The starting design is a nanobody (VHH) against the PpiC domain of the chaperone SurA from Aromatoleum aromaticum. How it sits on this target is uncertain, as it has no reliable modelled placement.

Target sequence: LEQTRARHILIRTSEILNDSEAESRLLGLRERVVNGASFAELAKAHSADLSSAKGGDLGWLSPGDTVPEFERTMNALKPGEVSAPVRSPFGWHLIQVEA

Starting nanobody: AVQLQASGGGFVQPGGSLRLSCAASGFTFSNFSMGWFRQAPGKEREFVSAITYVFGIGYYADSVKGRFTISRDNSKNTVYLQMNSLRAEDTATYYCARAYRFVDDDLNSESIYNVWGQGTQVTVSS

In silico complex, binder last:
Amino acid sequence: LEQTRARHILIRTSEILNDSEAESRLLGLRERVVNGASFAELAKAHSADLSSAKGGDLGWLSPGDTVPEFERTMNALKPGEVSAPVRSPFGWHLIQVEA
Amino acid sequence: AVQLQASGGGFVQPGGSLRLSCAASGFTFSNFSMGWFRQAPGKEREFVSAITYVFGIGYYADSVKGRFTISRDNSKNTVYLQMNSLRAEDTATYYCARAYRFVDDDLNSESIYNVWGQGTQVTVSS
């Protein structure tokens, strides 16, 4: 089975940070990455996930490791590509495939 | 194949101690948060404890705080649950589970765990 190496940025939703705001924040971060900013540095600064300490690095992911919504989005990306914001039960994600 | 095998259960008197082990195979153990749940006959399965994958931080249900300690040994692909000061109410089948990747919050929810072990029986009775 093929593995994918990816990073992500997670913005959690809450009573004070709704889906629209979380999606908007990630769209802004995505634009910064497209314009040359480091995904890893943005993950350290903004991601709510524990992987933020490692620049969002999730390492090599096998089929079934992540929730279906994340996996489908990740599998549609080419290496280097950054996803649109994607919703999961944990909040909103921005995904970058490295390999 | 991805497998979790819980062991270490048994019969113990109130106030006693047991240590449960959950041996993992078929995946990169150090990349996943792990949890323990339990189910008594006729009751819903309930969260007991969980341990994060990045820093090894333990979380506990209120009913077990101060009595149970979760730990992990990534070199042995094993998570442990040390259960002290056991009570009759702790009688249950204990299940270990593996979370989806990057999960570090809401660790008490069953929905974030996608691999489950067979369970090991703990019986606390005089």

All structures and binding outcomes here are computed predictions, not measurements. The candidates form a ranked series, each built on and compared with the working design, meaning the best so far. Swaps are always in the nanobody and carry forward only when the candidate ranks higher. Numbering is sequential along each chain.

Swapping arginine 101 to lysine in the CDR3 loop gives a loss in predicted affinity. Lysine keeps the positive charge, so arginine's broader hydrogen-bonding head may matter, but neither version is placed well enough to tell.

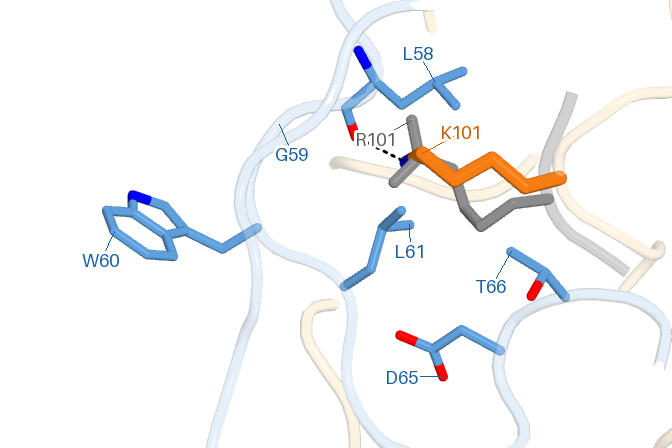
Arginine 101 (gray) to lysine (orange), with target residues including Leu58, Leu61 and Asp65 in blue. The close-ups each come from a single predicted structure, whose polar contacts are dashed; the text follows the consensus of the predictions, so the two can differ.

If the swaps are arginine 101 to glutamate, valine 103 to isoleucine and aspartate 105 to glycine, the nanobody is expected to bind less strongly. The charge reversal, extra bulk and added flexibility arrive in CDR3 together, with no dependable contacts to separate them.

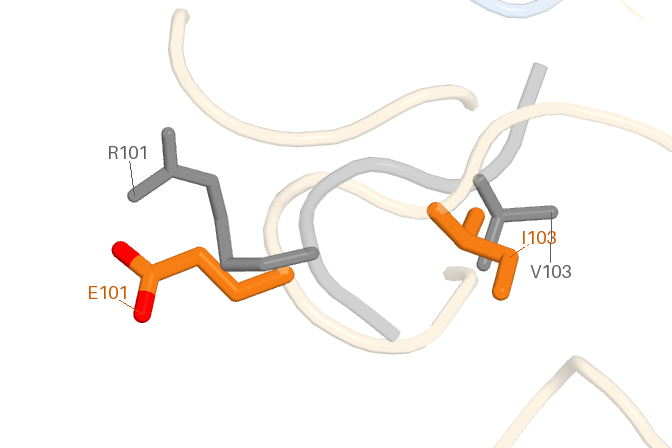
Arginine 101 to glutamate and valine 103 to isoleucine, old binder overlaid on the new pose, with no target residue in range.

The valine 54 to tyrosine candidate roughly parallels the working design in predicted binding. A larger, aromatic side chain in CDR2 leaves the placement unresolved, and Val54 stays.

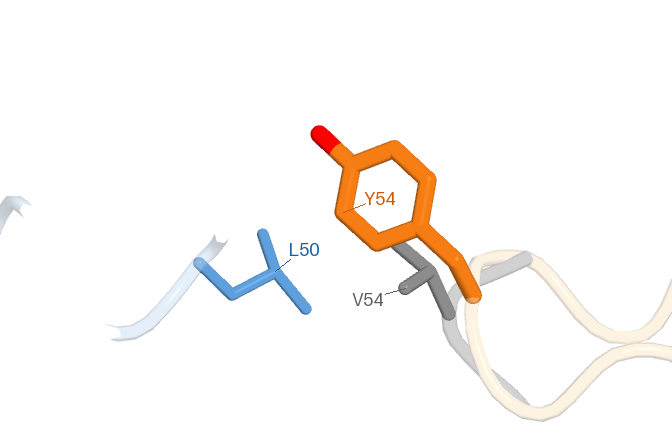
Valine 54 to tyrosine near target Leu50, old binder overlaid on the new pose.

Computed affinity after swapping phenylalanine 102 to leucine turns out lower. Both side chains are hydrophobic, so that property alone seems not to decide matters at this CDR3 position, though there are no trustworthy contacts to check.

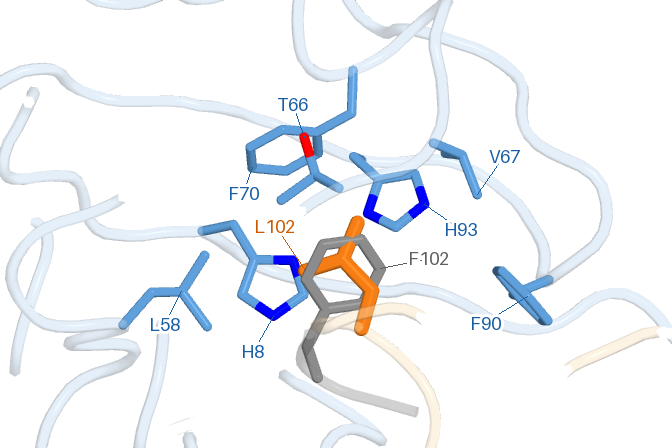
Phenylalanine 102 to leucine among target residues including His8, Phe70 and Phe90.

For isoleucine 112 to serine in CDR3, predicted binding is about steady. The nanobody's position stays uncertain with either the hydrophobic or the small polar side chain, and Ile112 is retained.

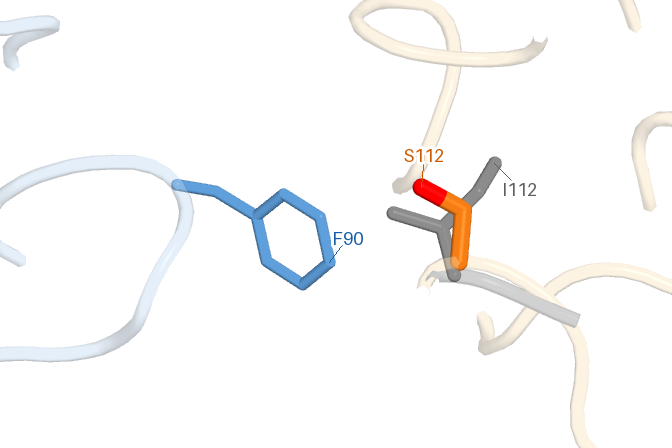
Isoleucine 112 to serine beside target Phe90.

With valine 103 to methionine, the modelled hold on the target is essentially unchanged. This candidate can be placed, with Met103 resting against target Phe90. Methionine generally suits an aromatic neighbour, but the contact brings no clear advantage and the swap is dropped.

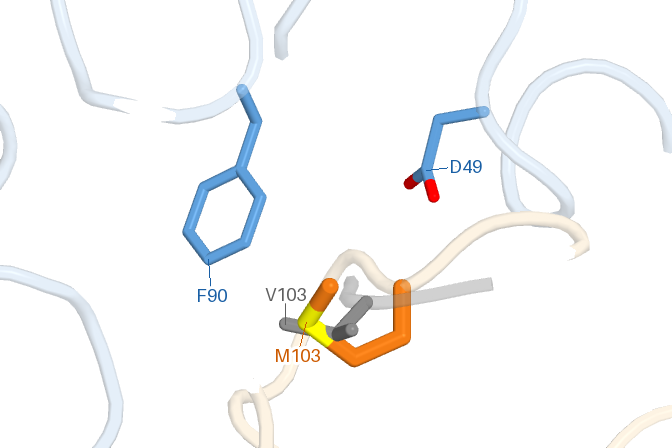
Valine 103 to methionine with target Asp49 and Phe90.

Combining tyrosine 100 to phenylalanine, arginine 101 to histidine and phenylalanine 102 to tyrosine brings a predicted affinity loss. Hydroxyl groups, reach and charge all change along this stretch of CDR3, and without a settled structure the cause remains open.

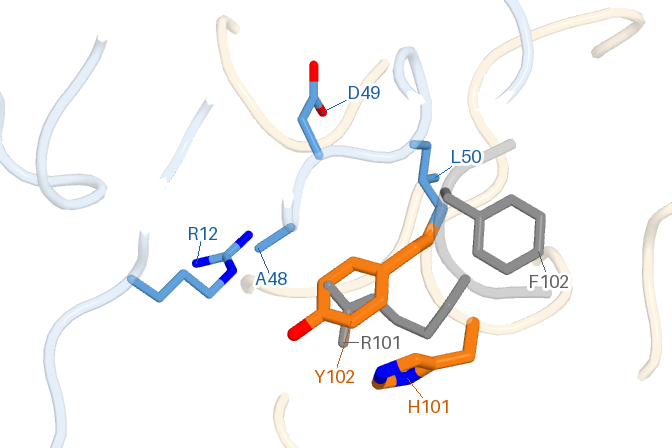
Phenylalanine 102 to tyrosine and arginine 101 to histidine near target Arg12, Asp49 and Leu50, old binder overlaid on the new pose.

If the swap is tyrosine 100 to tryptophan, the nanobody is predicted to bind about as strongly. The larger ring appears tolerated, but neither version docks convincingly, and Tyr100 remains.

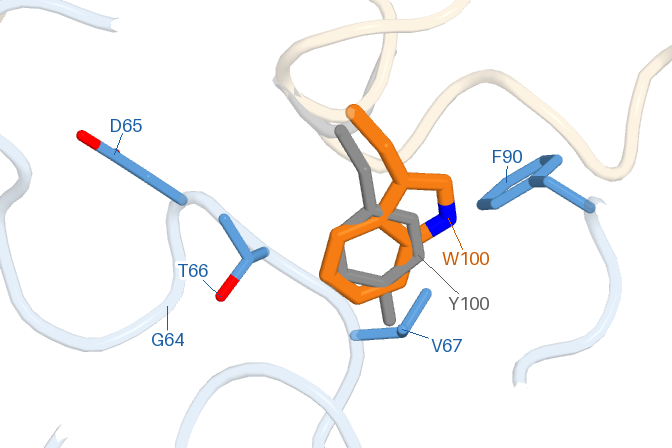
Tyrosine 100 to tryptophan with target residues including Asp65, Thr66 and Val67.

The candidate with tyrosine 53 to threonine in CDR2, arginine 101 to serine and phenylalanine 102 to serine underperforms the working design in predicted binding. Shrinking three large side chains plausibly removes packing surface, although neither model shows reliably where.

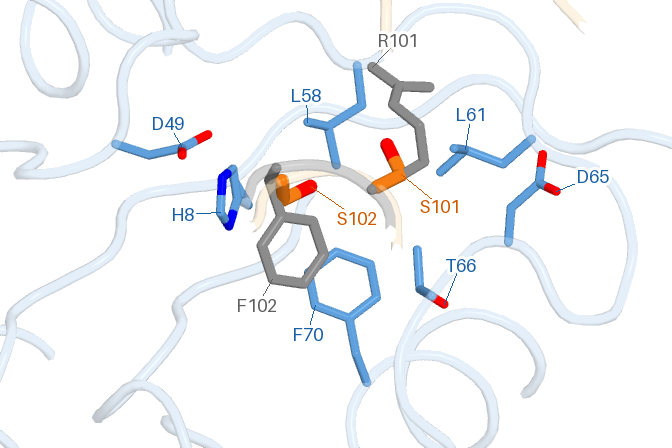
Phenylalanine 102 and arginine 101, each to serine, with target residues including His8, Leu58, Asp65 and Phe70.

Modelled affinity following phenylalanine 102 to lysine comes out lower. A flexible, charged chain replaces a nonpolar ring, which could be costly if buried, but the uncertain placement leaves that a guess.

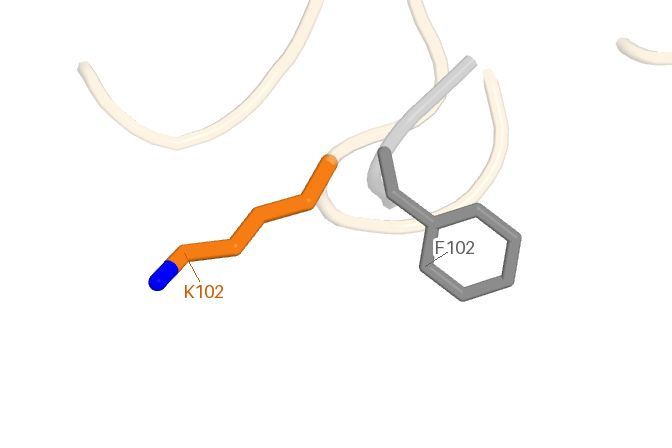
Phenylalanine 102 to lysine, old binder overlaid on the new pose, with no target residue near enough to draw.

For phenylalanine 102 to threonine, the predicted binding verdict is roughly steady. Here the placement resolves, with Thr102 against target His8, Leu58, Thr66 and Phe70, a largely hydrophobic pocket. These contacts do not explain why threonine is tolerated when leucine is not. Phe102 stays.

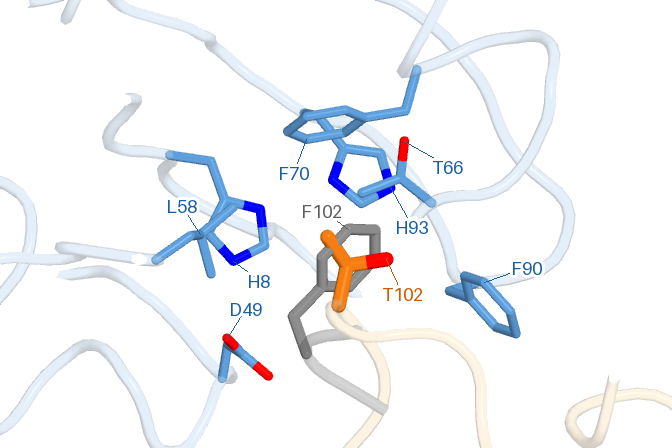
Phenylalanine 102 to threonine among target residues including His8, Leu58, Thr66 and Phe70.

With asparagine 114 to serine in CDR3, the predicted hold tightens, and this becomes the working design. The nanobody now has a defined position, with Ser114 just grazing target Gly64. So light a contact hardly explains the gain, though a smaller side chain may let CDR3 settle beside that target loop.

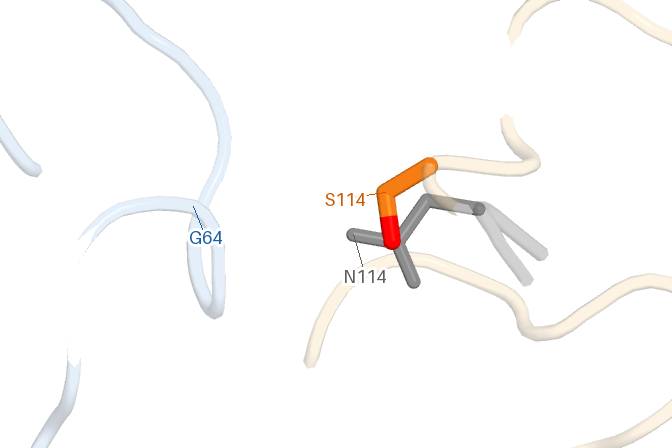
Asparagine 114 to serine beside target Gly64.

Swapping alanine 99 to proline, valine 103 to alanine and aspartate 105 to glutamate, all in CDR3, gives a large gain in predicted affinity, and all three carry forward. Position 99 has no lasting target contact before or after, though proline may stiffen the loop. Ala103 keeps valine's contact with target Phe90. The longer Glu105 reaches the oppositely charged target Arg12 and lies against it, where aspartate had no stable partner.

Elsewhere, nanobody Ile112 gains contact with target Phe90, while Tyr100 leaves target Pro68. Nanobody Asp104 loses its salt bridge to target Arg12 and ends up near the like charge of target Asp49. The gain comes despite these apparent costs and cannot be assigned to any one swap.

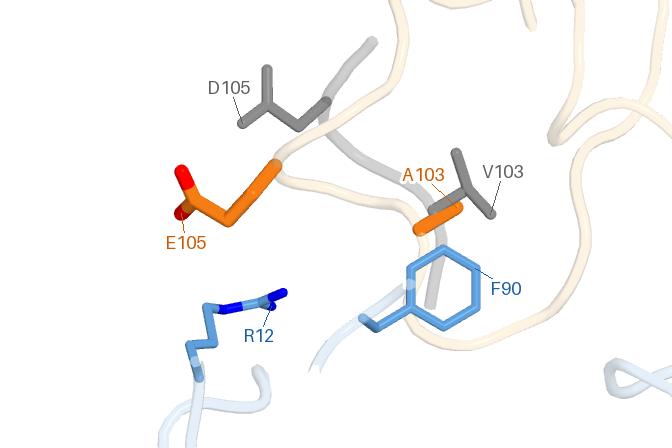
Valine 103 to alanine and aspartate 105 to glutamate with target Arg12 and Phe90.

If phenylalanine 102 to leucine is applied to this working design, it is expected to bind far less strongly. Phe102 sits against target His8, Leu58, Thr66, Phe70, Phe90 and His93, and leucine keeps all but His93. Nanobody Arg101 also loses target Thr66, while Thr52 picks up target Leu50. The broad, flat ring probably fills this aromatic-lined pocket better than a branched chain.

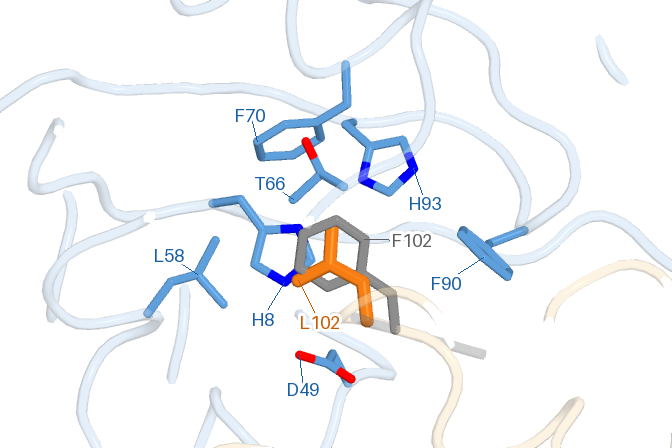
Phenylalanine 102 to leucine with target residues including His8, Phe70, Phe90 and His93.

The candidate with phenylalanine 102 to glycine, aspartate 106 to tyrosine and asparagine 108 to phenylalanine falls behind the working design in computed binding. Gly102 only skims the pocket. Further along CDR3, Tyr106 leans on target Arg12 and Phe90, which aspartate merely brushed, and hydrogen-bonds to the Phe90 backbone. Position 108 engages nothing consistently in either form. The emptied pocket may outweigh whatever tyrosine adds.

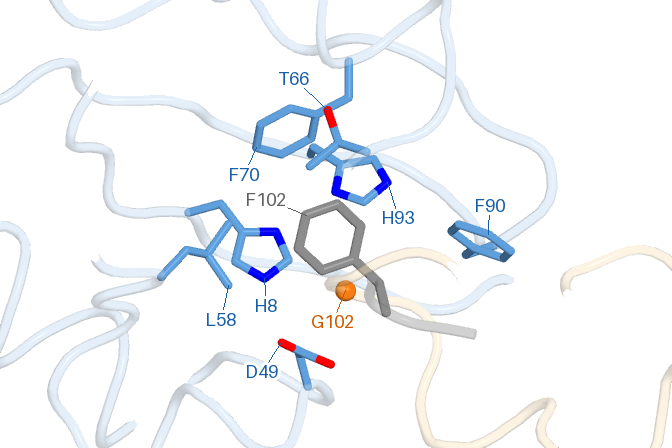
Phenylalanine 102 to glycine with target residues including His8, Asp49, Phe90 and His93.

Predicted affinity following arginine 101 to glutamine, phenylalanine 102 to histidine and aspartate 104 to phenylalanine turns out much lower. Gln101 preserves arginine's hydrogen bonds to the backbone of target Leu58 and Asp65, but stops packing against Asp65 and Thr66. The more polar His102 bonds to the backbone of target Val67 and gives up His8, Leu58 and His93. Phe104 removes the like-charge pairing and trades target Leu50 for Leu10 and Arg12. Nanobody Val54, Ala103 and Glu105 also lose their contacts, suggesting a wider disturbance of the fit.

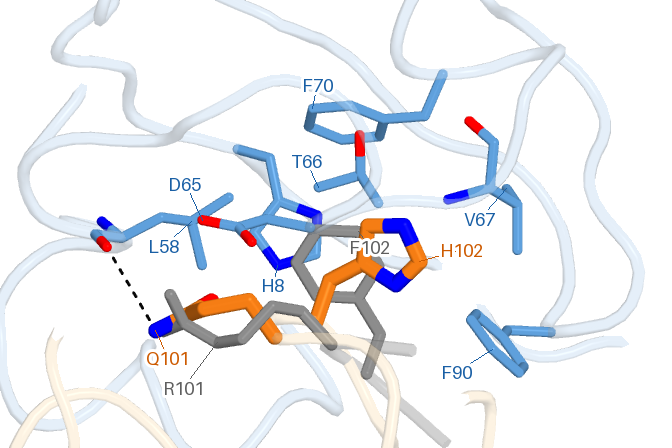
Phenylalanine 102 to histidine and arginine 101 to glutamine with target residues including Leu58, Asp65, Thr66 and Val67.

For serine 114 to aspartate, modelled binding is sharply worsened. Both residues only brush target Gly64, but nanobody Arg101 exchanges packing against target Asp65 for Leu58. The new negative charge may be unwelcome near the loop bearing Asp65, and since asparagine also ranks below serine, size may count too.

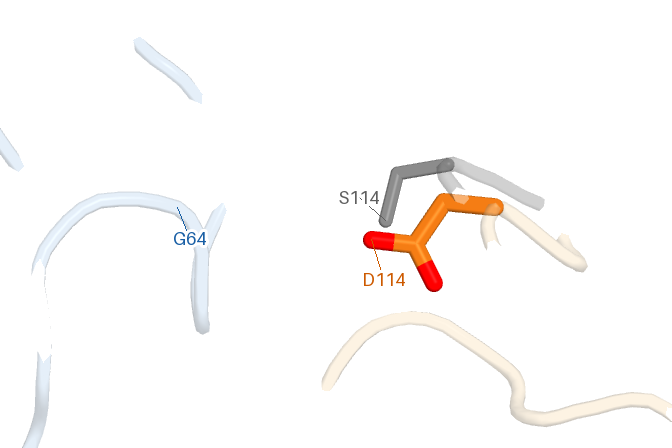
Serine 114 to aspartate beside target Gly64.

With phenylalanine 55 to glycine in CDR2, the computed hold tightens, and the swap joins the working design. Neither residue keeps in touch with the target, so contacts offer no explanation. Glycine might let the loop adopt a more comfortable shape.

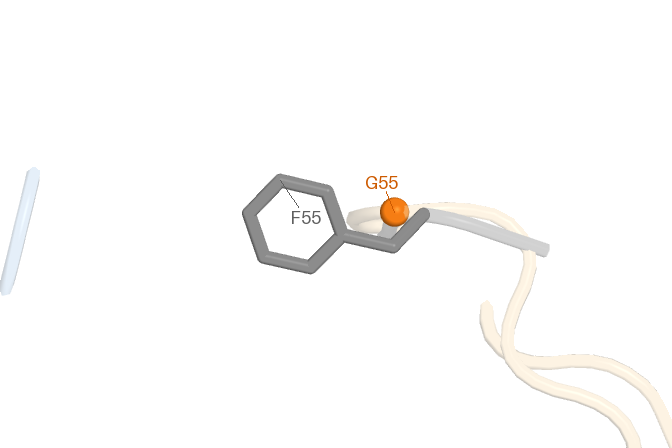
Phenylalanine 55 to glycine, with no target residue close enough to show.

Swapping phenylalanine 32 to threonine in CDR1, with arginine 98 to asparagine and aspartate 104 to histidine in CDR3, gives a large loss in predicted affinity. Target Asp65 loses both its packing against Phe32 and its salt bridge with Arg98. His104 hydrogen-bonds to target Asp49 and the Leu50 backbone, nanobody Tyr53 gains contacts with target Ser51 and Lys54, and Arg101 forms its own salt bridge to Asp65. These additions apparently fail to make up for the losses, though no swap is tested alone.

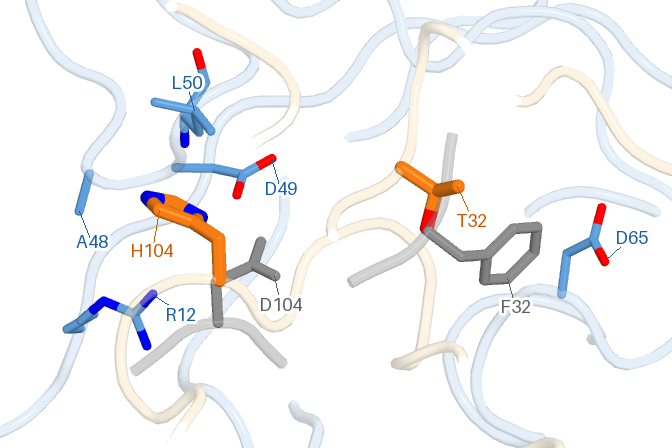
Aspartate 104 to histidine and phenylalanine 32 to threonine with target residues including Asp49, Leu50 and Asp65.

The best design in the series carries phenylalanine 55 to glycine, alanine 99 to proline, valine 103 to alanine, aspartate 105 to glutamate and asparagine 114 to serine. It ranks far above the start in predicted binding, and its interface is modelled with confidence.

Final nanobody: AVQLQASGGGFVQPGGSLRLSCAASGFTFSNFSMGWFRQAPGKEREFVSAITYVGGIGYYADSVKGRFTISRDNSKNTVYLQMNSLRAEDTATYYCARPYRFADEDLNSESIYSVWGQGTQVTVSS

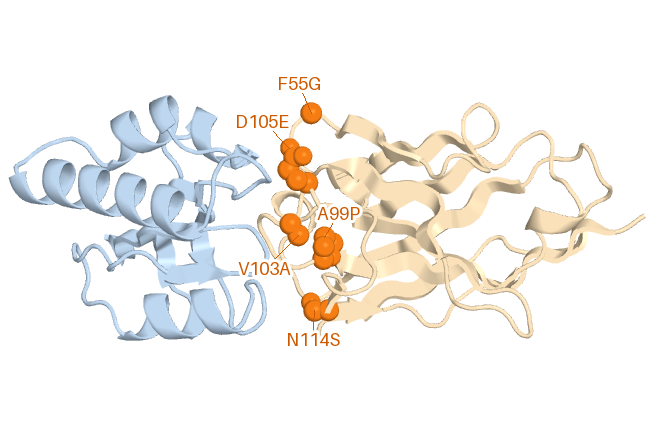
The whole final complex, with the target pale blue, the nanobody pale orange and side chains that differ from the start as orange spheres.

Against this target, the predictions favor an interface carried by CDR3. At its centre is phenylalanine at 102, filling the pocket of target His8, Leu58, Thr66, Phe70, Phe90 and His93. Beside it, arginine at 101 offers the length and hydrogen bonding to span target Leu58, Leu61, Asp65 and Thr66. Nanobody Arg98 and Phe32 supply a positive charge and a ring for target Asp65, and an aromatic residue at 100 covers target Thr66 and Val67. Around these, nanobody Tyr53 and Val54 meet target Leu50, and the nonpolar Ala103 and Ile112 meet target Phe90.

The predictions also favor a small, neutral serine at 114, glycine at 55, and Pro99, Ala103 and Glu105 as a set, with the glutamate reaching target Arg12. They argue against aspartate at 114, replacing Arg101 even with lysine, and combinations that strip away the partners of target Asp65. At 102, every candidate that gives up phenylalanine ranks lower except threonine, which only matches the starting design.